# Side-chain requirements for a minibinder against a Streptomycetaceae flavoprotein

A surface rich in proline poses an awkward problem for a binder: the rings are nonpolar but shallow, and their backbone nitrogens cannot donate hydrogen bonds. The site studied here, on a flavoprotein domain-containing protein from Streptomycetaceae, combined such a surface with a polar edge and neighboring loops. The binder was a 67-residue helical miniprotein. Nothing was measured in the laboratory; all structures and outcomes were computed.

Target sequence: MPTDRVLYLLGSAAPPVLTLPPVIEQAQQEGWDVCLGLTPAAADWLSDDIADLEALTGHPVRSRHRRPGQVDPWPAATAVLLAPATLNTINSVALGLTGSFVTGFAVESIGKQIPLVIMPCVNQALAAHPQFSRSVDTLRGAGVRVLLGPGGFIPNPPGMGEPAVYPWGAALGAVSNI

Starting binder sequence: GDDDDDDEEEEERFRAELAEIIRRLSALMARYFALQADPNASPAQFRALKEELEEIMAEWRRLRARR

The two are predicted to dock like this:
Amino acid sequence: MPTDRVLYLLGSAAPPVLTLPPVIEQAQQEGWDVCLGLTPAAADWLSDDIADLEALTGHPVRSRHRRPGQVDPWPAATAVLLAPATLNTINSVALGLTGSFVTGFAVESIGKQIPLVIMPCVNQALAAHPQFSRSVDTLRGAGVRVLLGPGGFIPNPPGMGEPAVYPWGAALGAVSNI
Amino acid sequence: GDDDDDDEEEEERFRAELAEIIRRLSALMARYFALQADPNASPAQFRALKEELEEIMAEWRRLRARR
Repeated sequence: MPTDRVLYLLGSAAPPVLTLPPVIEQAQQEGWDVCLGLTPAAADWLSDDIADLEALTGHPVRSRHRRPGQVDPWPAATAVLLAPATLNTINSVALGLTGSFVTGFAVESIGKQIPLVIMPCVNQALAAHPQFSRSVDTLRGAGVRVLLGPGGFIPNPPGMGEPAVYPWGAALGAVSNI
Repeated sequence: GDDDDDDEEEEERFRAELAEIIRRLSALMARYFALQADPNASPAQFRALKEELEEIMAEWRRLRARR
């Protein structure tokens, strides 16, 4: 039986992208058929691991737009998780910039009304730039679930004691509740 | 039967171990971010985090190989 639960897992170049293989397996344990997309920088970081990632998901890993005439190698998405999402990735999606497969599909998913969950990975200095909060507001106003704040990703503030985790459990929980 | 119960116990153990690996990776990333923000951080501290990441990933590969 083909799965009715197809998750496009889209990752950009921040350290949590290095932890994707167990996260993919967890999503599969929850019943997702996972298709992995990486920004060009993240794909470069993981270049030695692409074959293993393709074996794990059963789908080609994508980082570039399809060439004209290529058949879409992935089943149609029923949900999208963009994590980790760097400042550049978040701003690009919020501004409708489609320069890579990852940002292009995330932008398109909003128009197609495919559920999109984004979990940022930005340090405190990047989060303080005024465009970050505008981008988050834009995305939330468009119906995107942005996992920023309590129960999601919190940039590490100085002097707050225990640093926040990068909460993959929260991200996977958000897509399972769609 | 006993064979069915063993399969269910093994699947539950696999899921529990995988969840624990995920939790440890999530916590490791938080330590990485804290170290990136520390002006006194040394290369040895980053190397130790990288080694811990590689150890957890190796644990995941062994868990997966047992299936």

The binder's first helix ran from the target's polar E25, Q26 and Q29, across P22, T19, P16 and P15, to loops bearing C121, F153 and Y166. Its second helix covered target L18, P21, P22, E25 and L56. Each mutant was made from the best design so far, initially the starting binder, and compared with it. All changes refer to binder residues.

## 1. A27->E

Binder A27, in the first helix, only grazed target V165. For the A27->E mutant, the predicted affinity held steady. Glutamate made the same slight contact, suggesting that its charge could remain in solvent. The change was not kept.

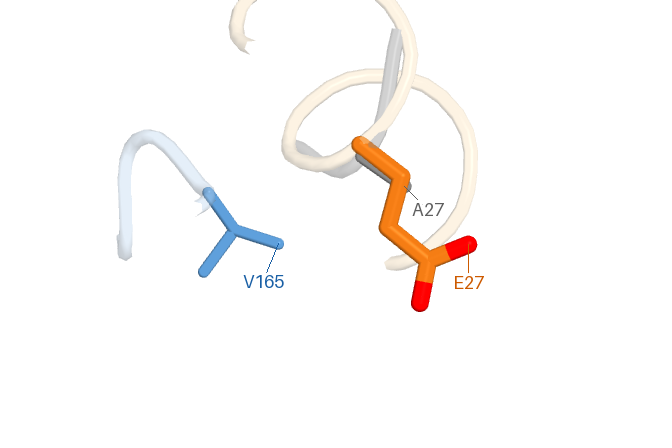
A27->E beside target V165, with the old side chain in gray, the new one in orange and target residues in blue. These views use one predicted model apiece and draw its polar contacts as dashes; the description keeps to bonds found in a majority of the models.

## 2. E11->Q + R15->V + I22->V

In the first helix, E11 and R15 brushed target Q29, while I22 rested on target P22 and Q26. Of the two designs, the mutant was predicted to be the better binder, and it became the best design so far.

Q11 hydrogen-bonded to target Q29, and V15 packed against the same residue. V22 kept the isoleucine's contacts and added target V23 and W168. Elsewhere, binder S26 gained a hydrogen bond to the backbone of target W168, and binder A30 lost contact with target P163. The smaller valine may have let the helix settle closer, but no single change could be credited.

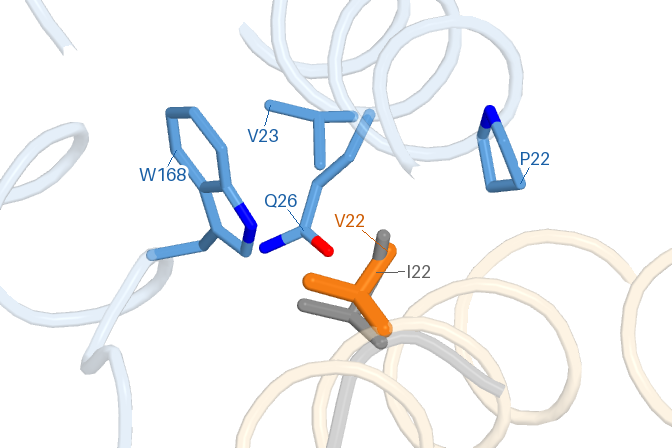
I22->V among target P22, V23, Q26 and W168.

## 3. I21->D + L25->K + Y32->F

Along the first helix, I21 lay against target P22, L25 against T19 and P22, and Y32 against P15. Carrying these changes, the binder was severely impaired in predicted binding, and no reliable complex emerged. Placing charges against a proline ring would probably strip them of water without supplying a partner. This seemed a likelier cause than losing the tyrosine hydroxyl, although the changes were not separated.

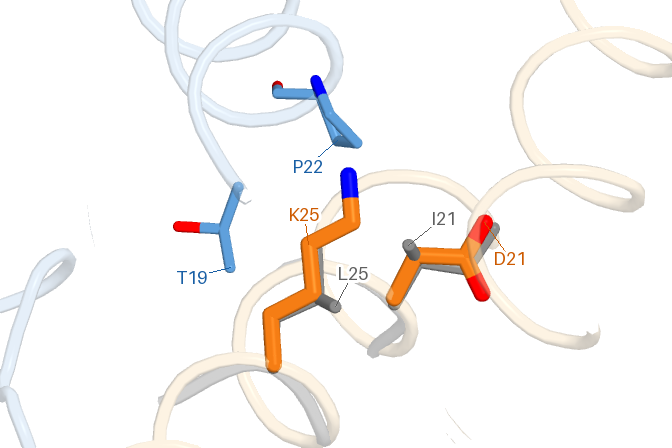
L25->K and I21->D near target T19 and P22, with the mutant laid onto the earlier design's pose.

## 4. F14->Y + L25->K + R64->Q

Binder F14 packed against target E25 and Q29, L25 covered target T19 and P22, and R64, in the second helix, formed a salt bridge with target E25. The mutant was predicted to associate far less readily than the best design so far. Its position on the target could not be established. It both put a charge on the nonpolar patch and removed the salt bridge, either of which might have been responsible.

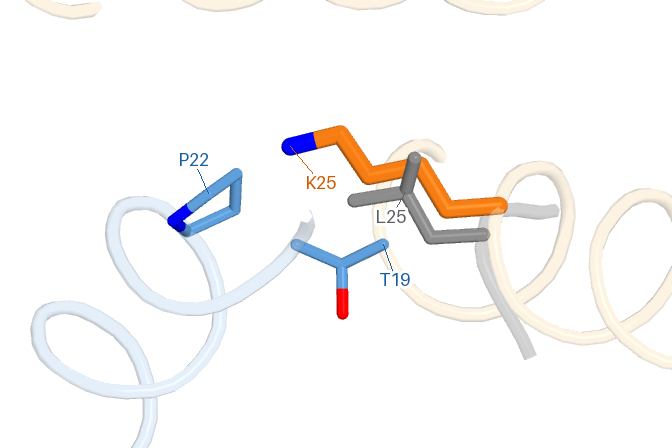
L25->K near target T19 and P22, with the mutant laid onto the earlier design's pose.

## 5. A19->G

Binder A19, in the first helix, made only glancing contact with target Q26. With glycine here, the computed affinity stayed about the same. The light contact persisted, although binder V15 no longer packed against target Q29. Neither that packing nor the alanine methyl appeared essential, and A19 was retained.

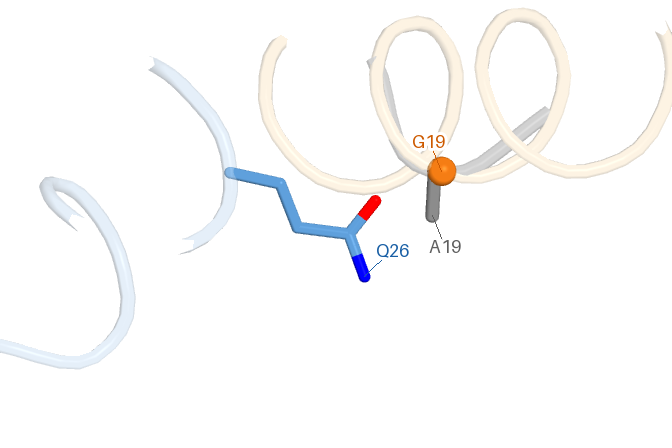
A19->G beside target Q26.

## 6. S26->I + M29->W + A30->W

These first-helix residues faced the target's loops. S26 hydrogen-bonded to the backbone of target Y166 and W168, M29 lay across P15, P16, T19 and Y166, and A30 met A164 and V165. Between this mutant and the best design so far, the latter was by far the better predicted binder. The mutant had no dependable binding arrangement. Isoleucine lacks serine's hydroxyl, and the added bulk plausibly held the helix away from the loop, but individual effects were unresolved.

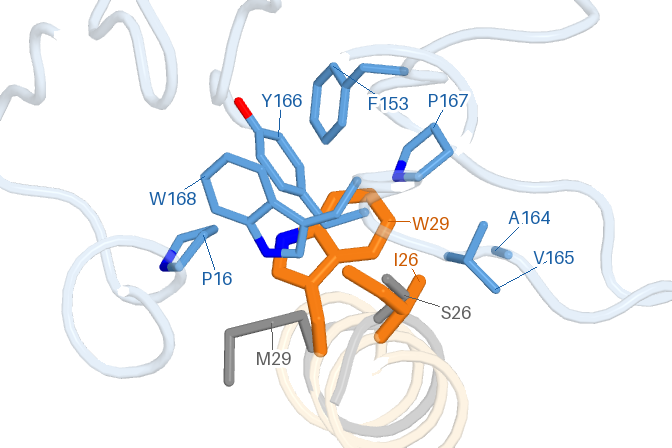
S26->I and M29->W near target P16, F153 and A164 through W168, with the mutant laid onto the earlier design's pose.

## 7. R64->F

Binder R64 both packed against target E25 and paired with its charge. With phenylalanine in its place, the binder was greatly weakened in predicted binding and could not be placed with confidence. An aromatic ring cannot replace a salt bridge, so the result suggested that target E25 needed a polar or charged partner here.

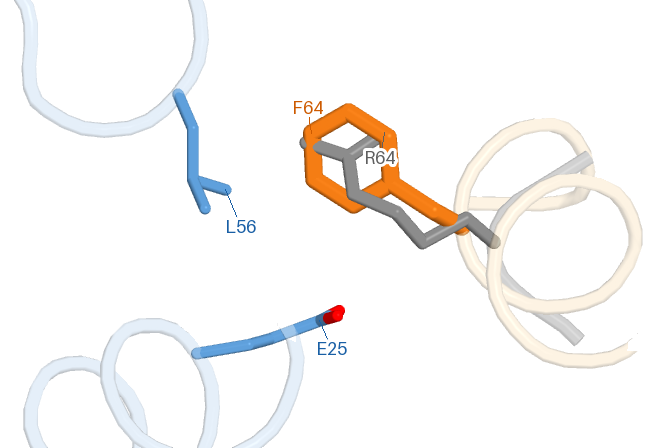
R64->F near target E25 and L56.

## 8. F33->Y

Binder F33, late in the first helix, nestled among target P16, C121, F153 and Y166. The tyrosine mutant was predicted to associate less readily than the best design so far. Y33 retained only the contact with C121, and binder M29 lost its packing against target Y166. The largely nonpolar pocket probably could not accommodate the hydroxyl without displacing the ring.

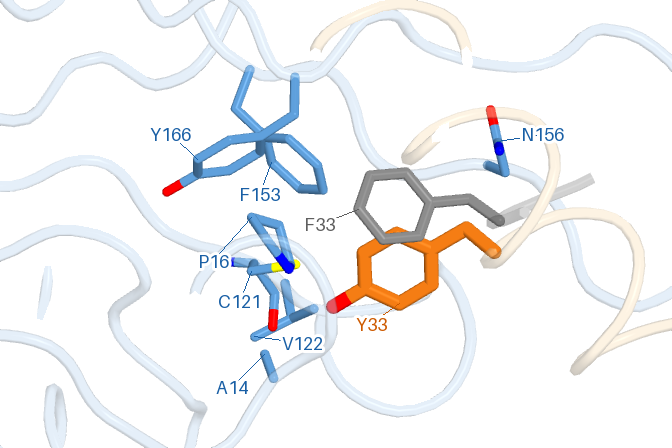
F33->Y among target P16, C121, F153, Y166 and neighboring residues.

## 9. A27->E

This change recurred in the design carrying Q11, V15 and V22, where A27 lightly touched target A164 and V165. The predicted affinity was again essentially unchanged. E27 now packed against V165 to no evident benefit, consistent with a peripheral position. Alanine was kept.

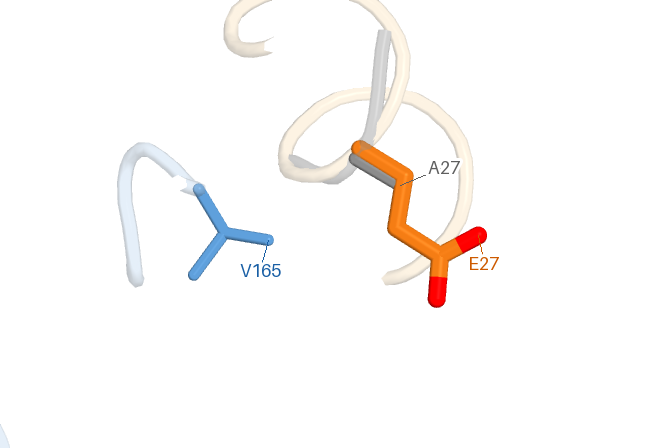
A27->E beside target V165.

## 10. R64->Q

Here the arginine that formed the salt bridge with target E25 was replaced by glutamine alone. Of the two designs, the best so far was predicted to bind much more strongly. No credible complex was obtained for the mutant. Since glutamine can donate hydrogen bonds, polarity alone appeared insufficient; together with mutant 7, this pointed to arginine's charge and reach. This change could also have accounted for the outcome of mutant 4.

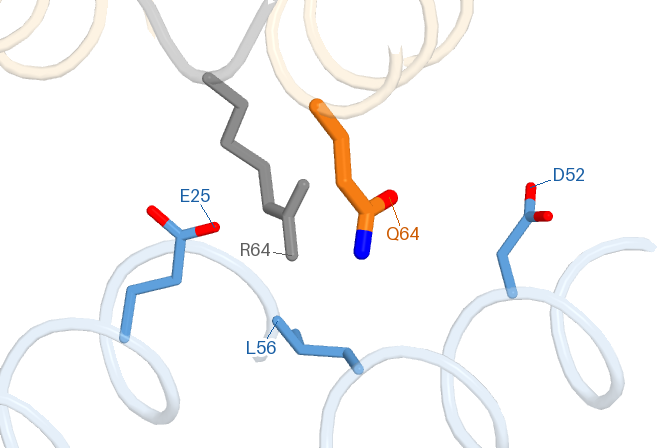
R64->Q near target E25, D52 and L56.

## 11. A30->G

Binder A30 pressed against target loop residues A164 and V165. Carrying glycine, the binder was improved in predicted binding, and this mutant became the best design so far.

G30 only skimmed A164, V165 and Y166, so additional packing did not explain the gain. Removing the methyl may have eased the fit between helix and loop enough to offset glycine's poor helix propensity. That reading was consistent with mutant 6, which included a tryptophan here.

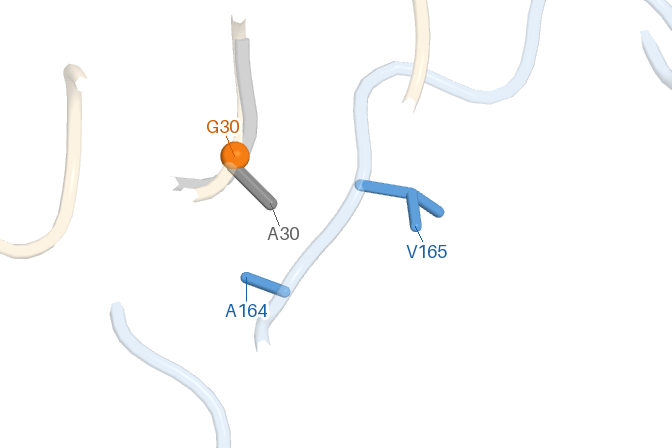
A30->G beside target A164 and V165.

## 12. V22->T + A37->L + R64->K

Binder V22 contacted target P22, V23, Q26 and W168, A37 had no persistent target contact, and R64 paired with target E25. The mutant was expected to associate less readily than the best design so far.

T22 hydrogen-bonded to target Q26 and still packed against Q26 and W168, but lost P22 and V23. L37 remained out of steady contact. K64 preserved the salt bridge without arginine's packing, and binder W60 lost its hydrogen bond to target E25. The preserved charge may explain why the decline was milder than with F64 or Q64, but its cause could not be assigned to one change.

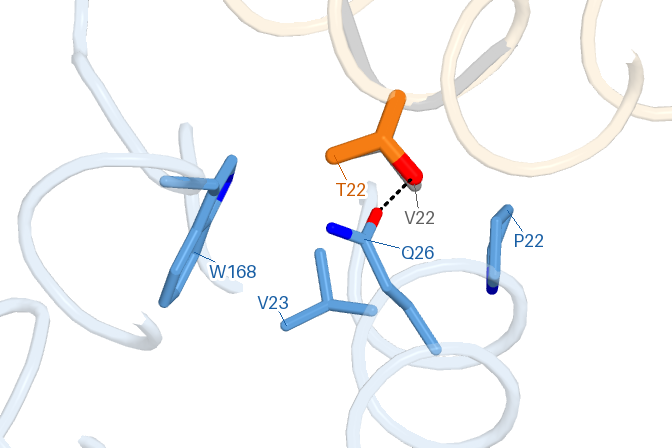
V22->T among target P22, V23, Q26 and W168.

## 13. M57->W

Binder M57, in the second helix, spanned target P21 and P22. For the M57->W mutant, the predicted affinity declined. Tryptophan contacted P21 but not P22, suggesting that a flexible chain followed the adjacent rings better than a large, rigid indole.

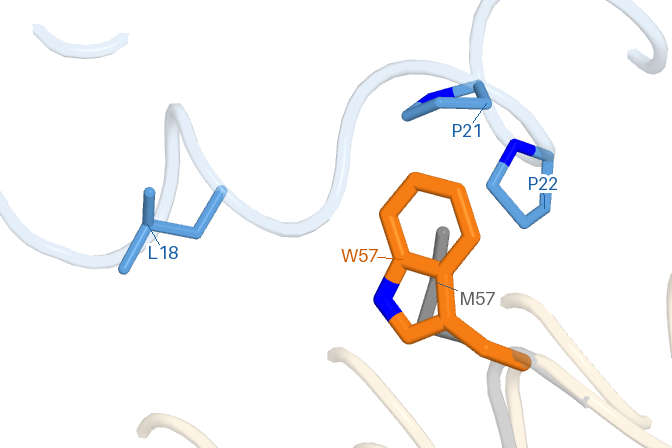
M57->W near target L18, P21 and P22.

## 14. L25->F + F33->K + R67->S

Binder L25 sat on target T19 and P22, F33 occupied the pocket lined by P16, C121, F153 and Y166, and the terminal R67 grazed Q29. The better predicted binder was the best design so far, by a wide margin. The mutant's placement was uncertain. Lysine in a pocket that had disfavored even tyrosine was a plausible cause, though phenylalanine at position 25 might also have crowded the interface.

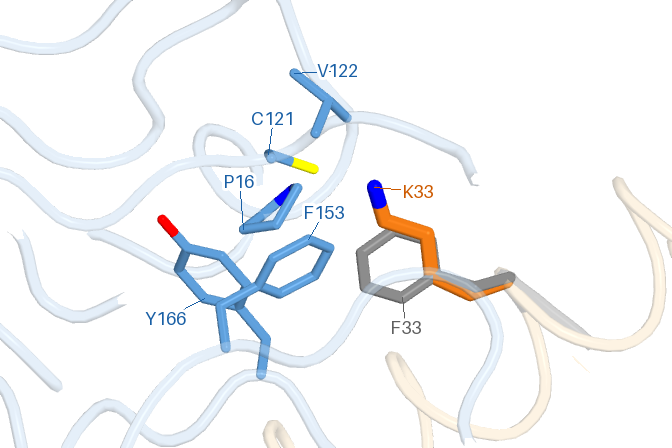
F33->K near target P16, C121, V122, F153 and Y166, with the mutant laid onto the earlier design's pose.

## 15. A19->V + L25->K + F33->T

Binder A19 skirted target Q26, while L25 and F33 again covered the T19/P22 patch and the pocket beside F153, respectively. With these changes, predicted binding was heavily impaired, leaving no trustworthy model of the complex. Threonine would probably underfill the pocket, and lysine would bring charge onto the patch. Every mutant containing L25->K fared very poorly, but that change was never tested alone.

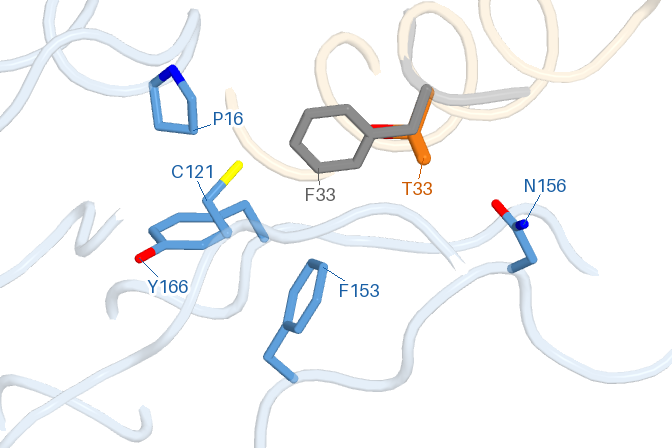
F33->T near target P16, C121, F153, N156 and Y166, with the mutant laid onto the earlier design's pose.

## 16. L53->F

Binder L53, in the second helix, leaned on target L18. The phenylalanine mutant was predicted to associate about as readily as the best design so far. F53 kept that contact and also reached target T19. There appeared to be room for a larger nonpolar group but little reward for it, and leucine stayed.

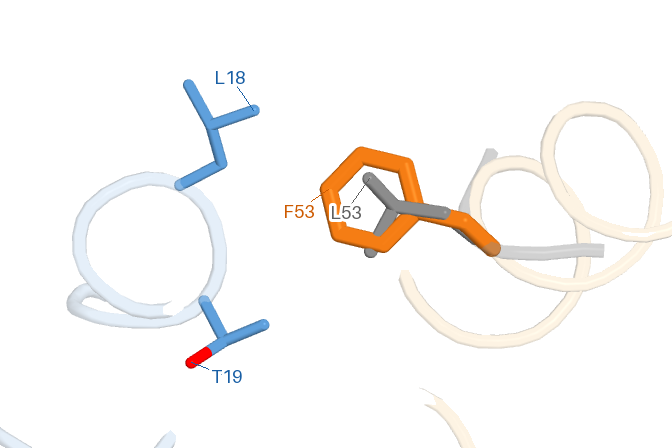
L53->F beside target L18 and T19.

## 17. W60->F

Binder W60, in the second helix, packed against target P21, P22, E25 and L56 and hydrogen-bonded to E25. For the W60->F mutant, the modelled affinity changed little. Phenylalanine lost the hydrogen bond and the L56 contact but still covered P21, P22 and E25. Aromatic packing thus seemed to matter more than the indole's hydrogen bond. The change was not adopted.

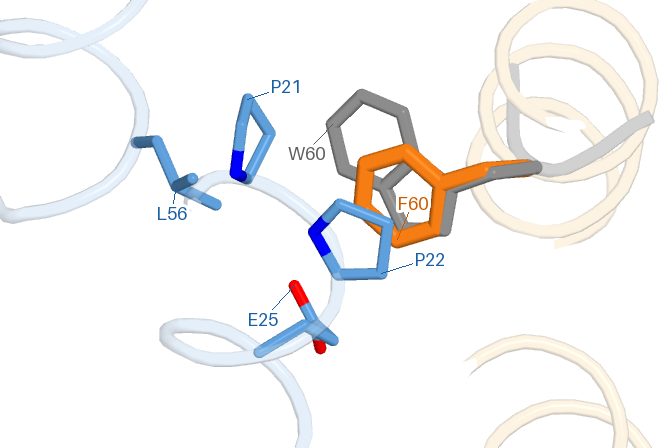
W60->F near target P21, P22, E25 and L56.

## 18. L18->Q

Binder L18, in the first helix, lay against target P22, E25 and Q26. Of the two designs, the mutant was predicted to be the weaker binder. Q18 packed against target Q29 instead. The hydrogen bond from binder Q11 and the packing of binder V15, both to Q29, disappeared, as did the contact of binder F14 with target E25. The polar amide probably turned away from P22 and disturbed its neighbors.

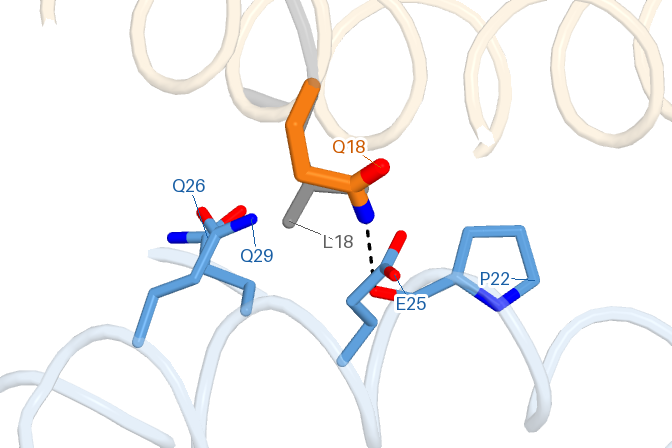
L18->Q near target P22, E25, Q26 and Q29.

## The final design and what the predictions favored

The best design overall was mutant 11, carrying E11->Q + R15->V + I22->V + A30->G. It had a confidently modelled interface and was predicted to bind better than the starting design.

Final binder sequence: GDDDDDDEEEQERFVAELAEIVRRLSALMGRYFALQADPNASPAQFRALKEELEEIMAEWRRLRARR

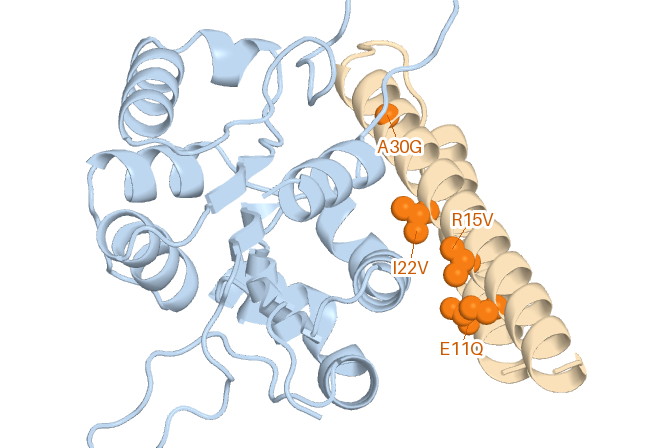
The final complex, with the target in pale blue, the binder in pale orange and the side chains differing from the start as orange spheres.

The predictions favored nonpolar coverage of the target's prolines by binder L18, I21, V22, L25, M29 and M57, with an aromatic ring, tryptophan or phenylalanine, at position 60. Single changes gave the clearest support for phenylalanine at 33, in the pocket beside target F153 and Y166, and for arginine at 64, opposite target E25. Against the target's loop, glycine was preferred at 30, while S26 supplied hydrogen bonds to the target backbone. Q11 and V15 met target Q29 and were favored as a set with V22.

Binder positions 19, 27 and 53 tolerated the single changes tried. The predictions argued against an uncharged residue at 64, a polar group at 18 or 33, and tryptophan at 57. Less directly, because the evidence came from combined changes, they also disfavored charges at 21 and 25 and added bulk at 26, 29 and 30.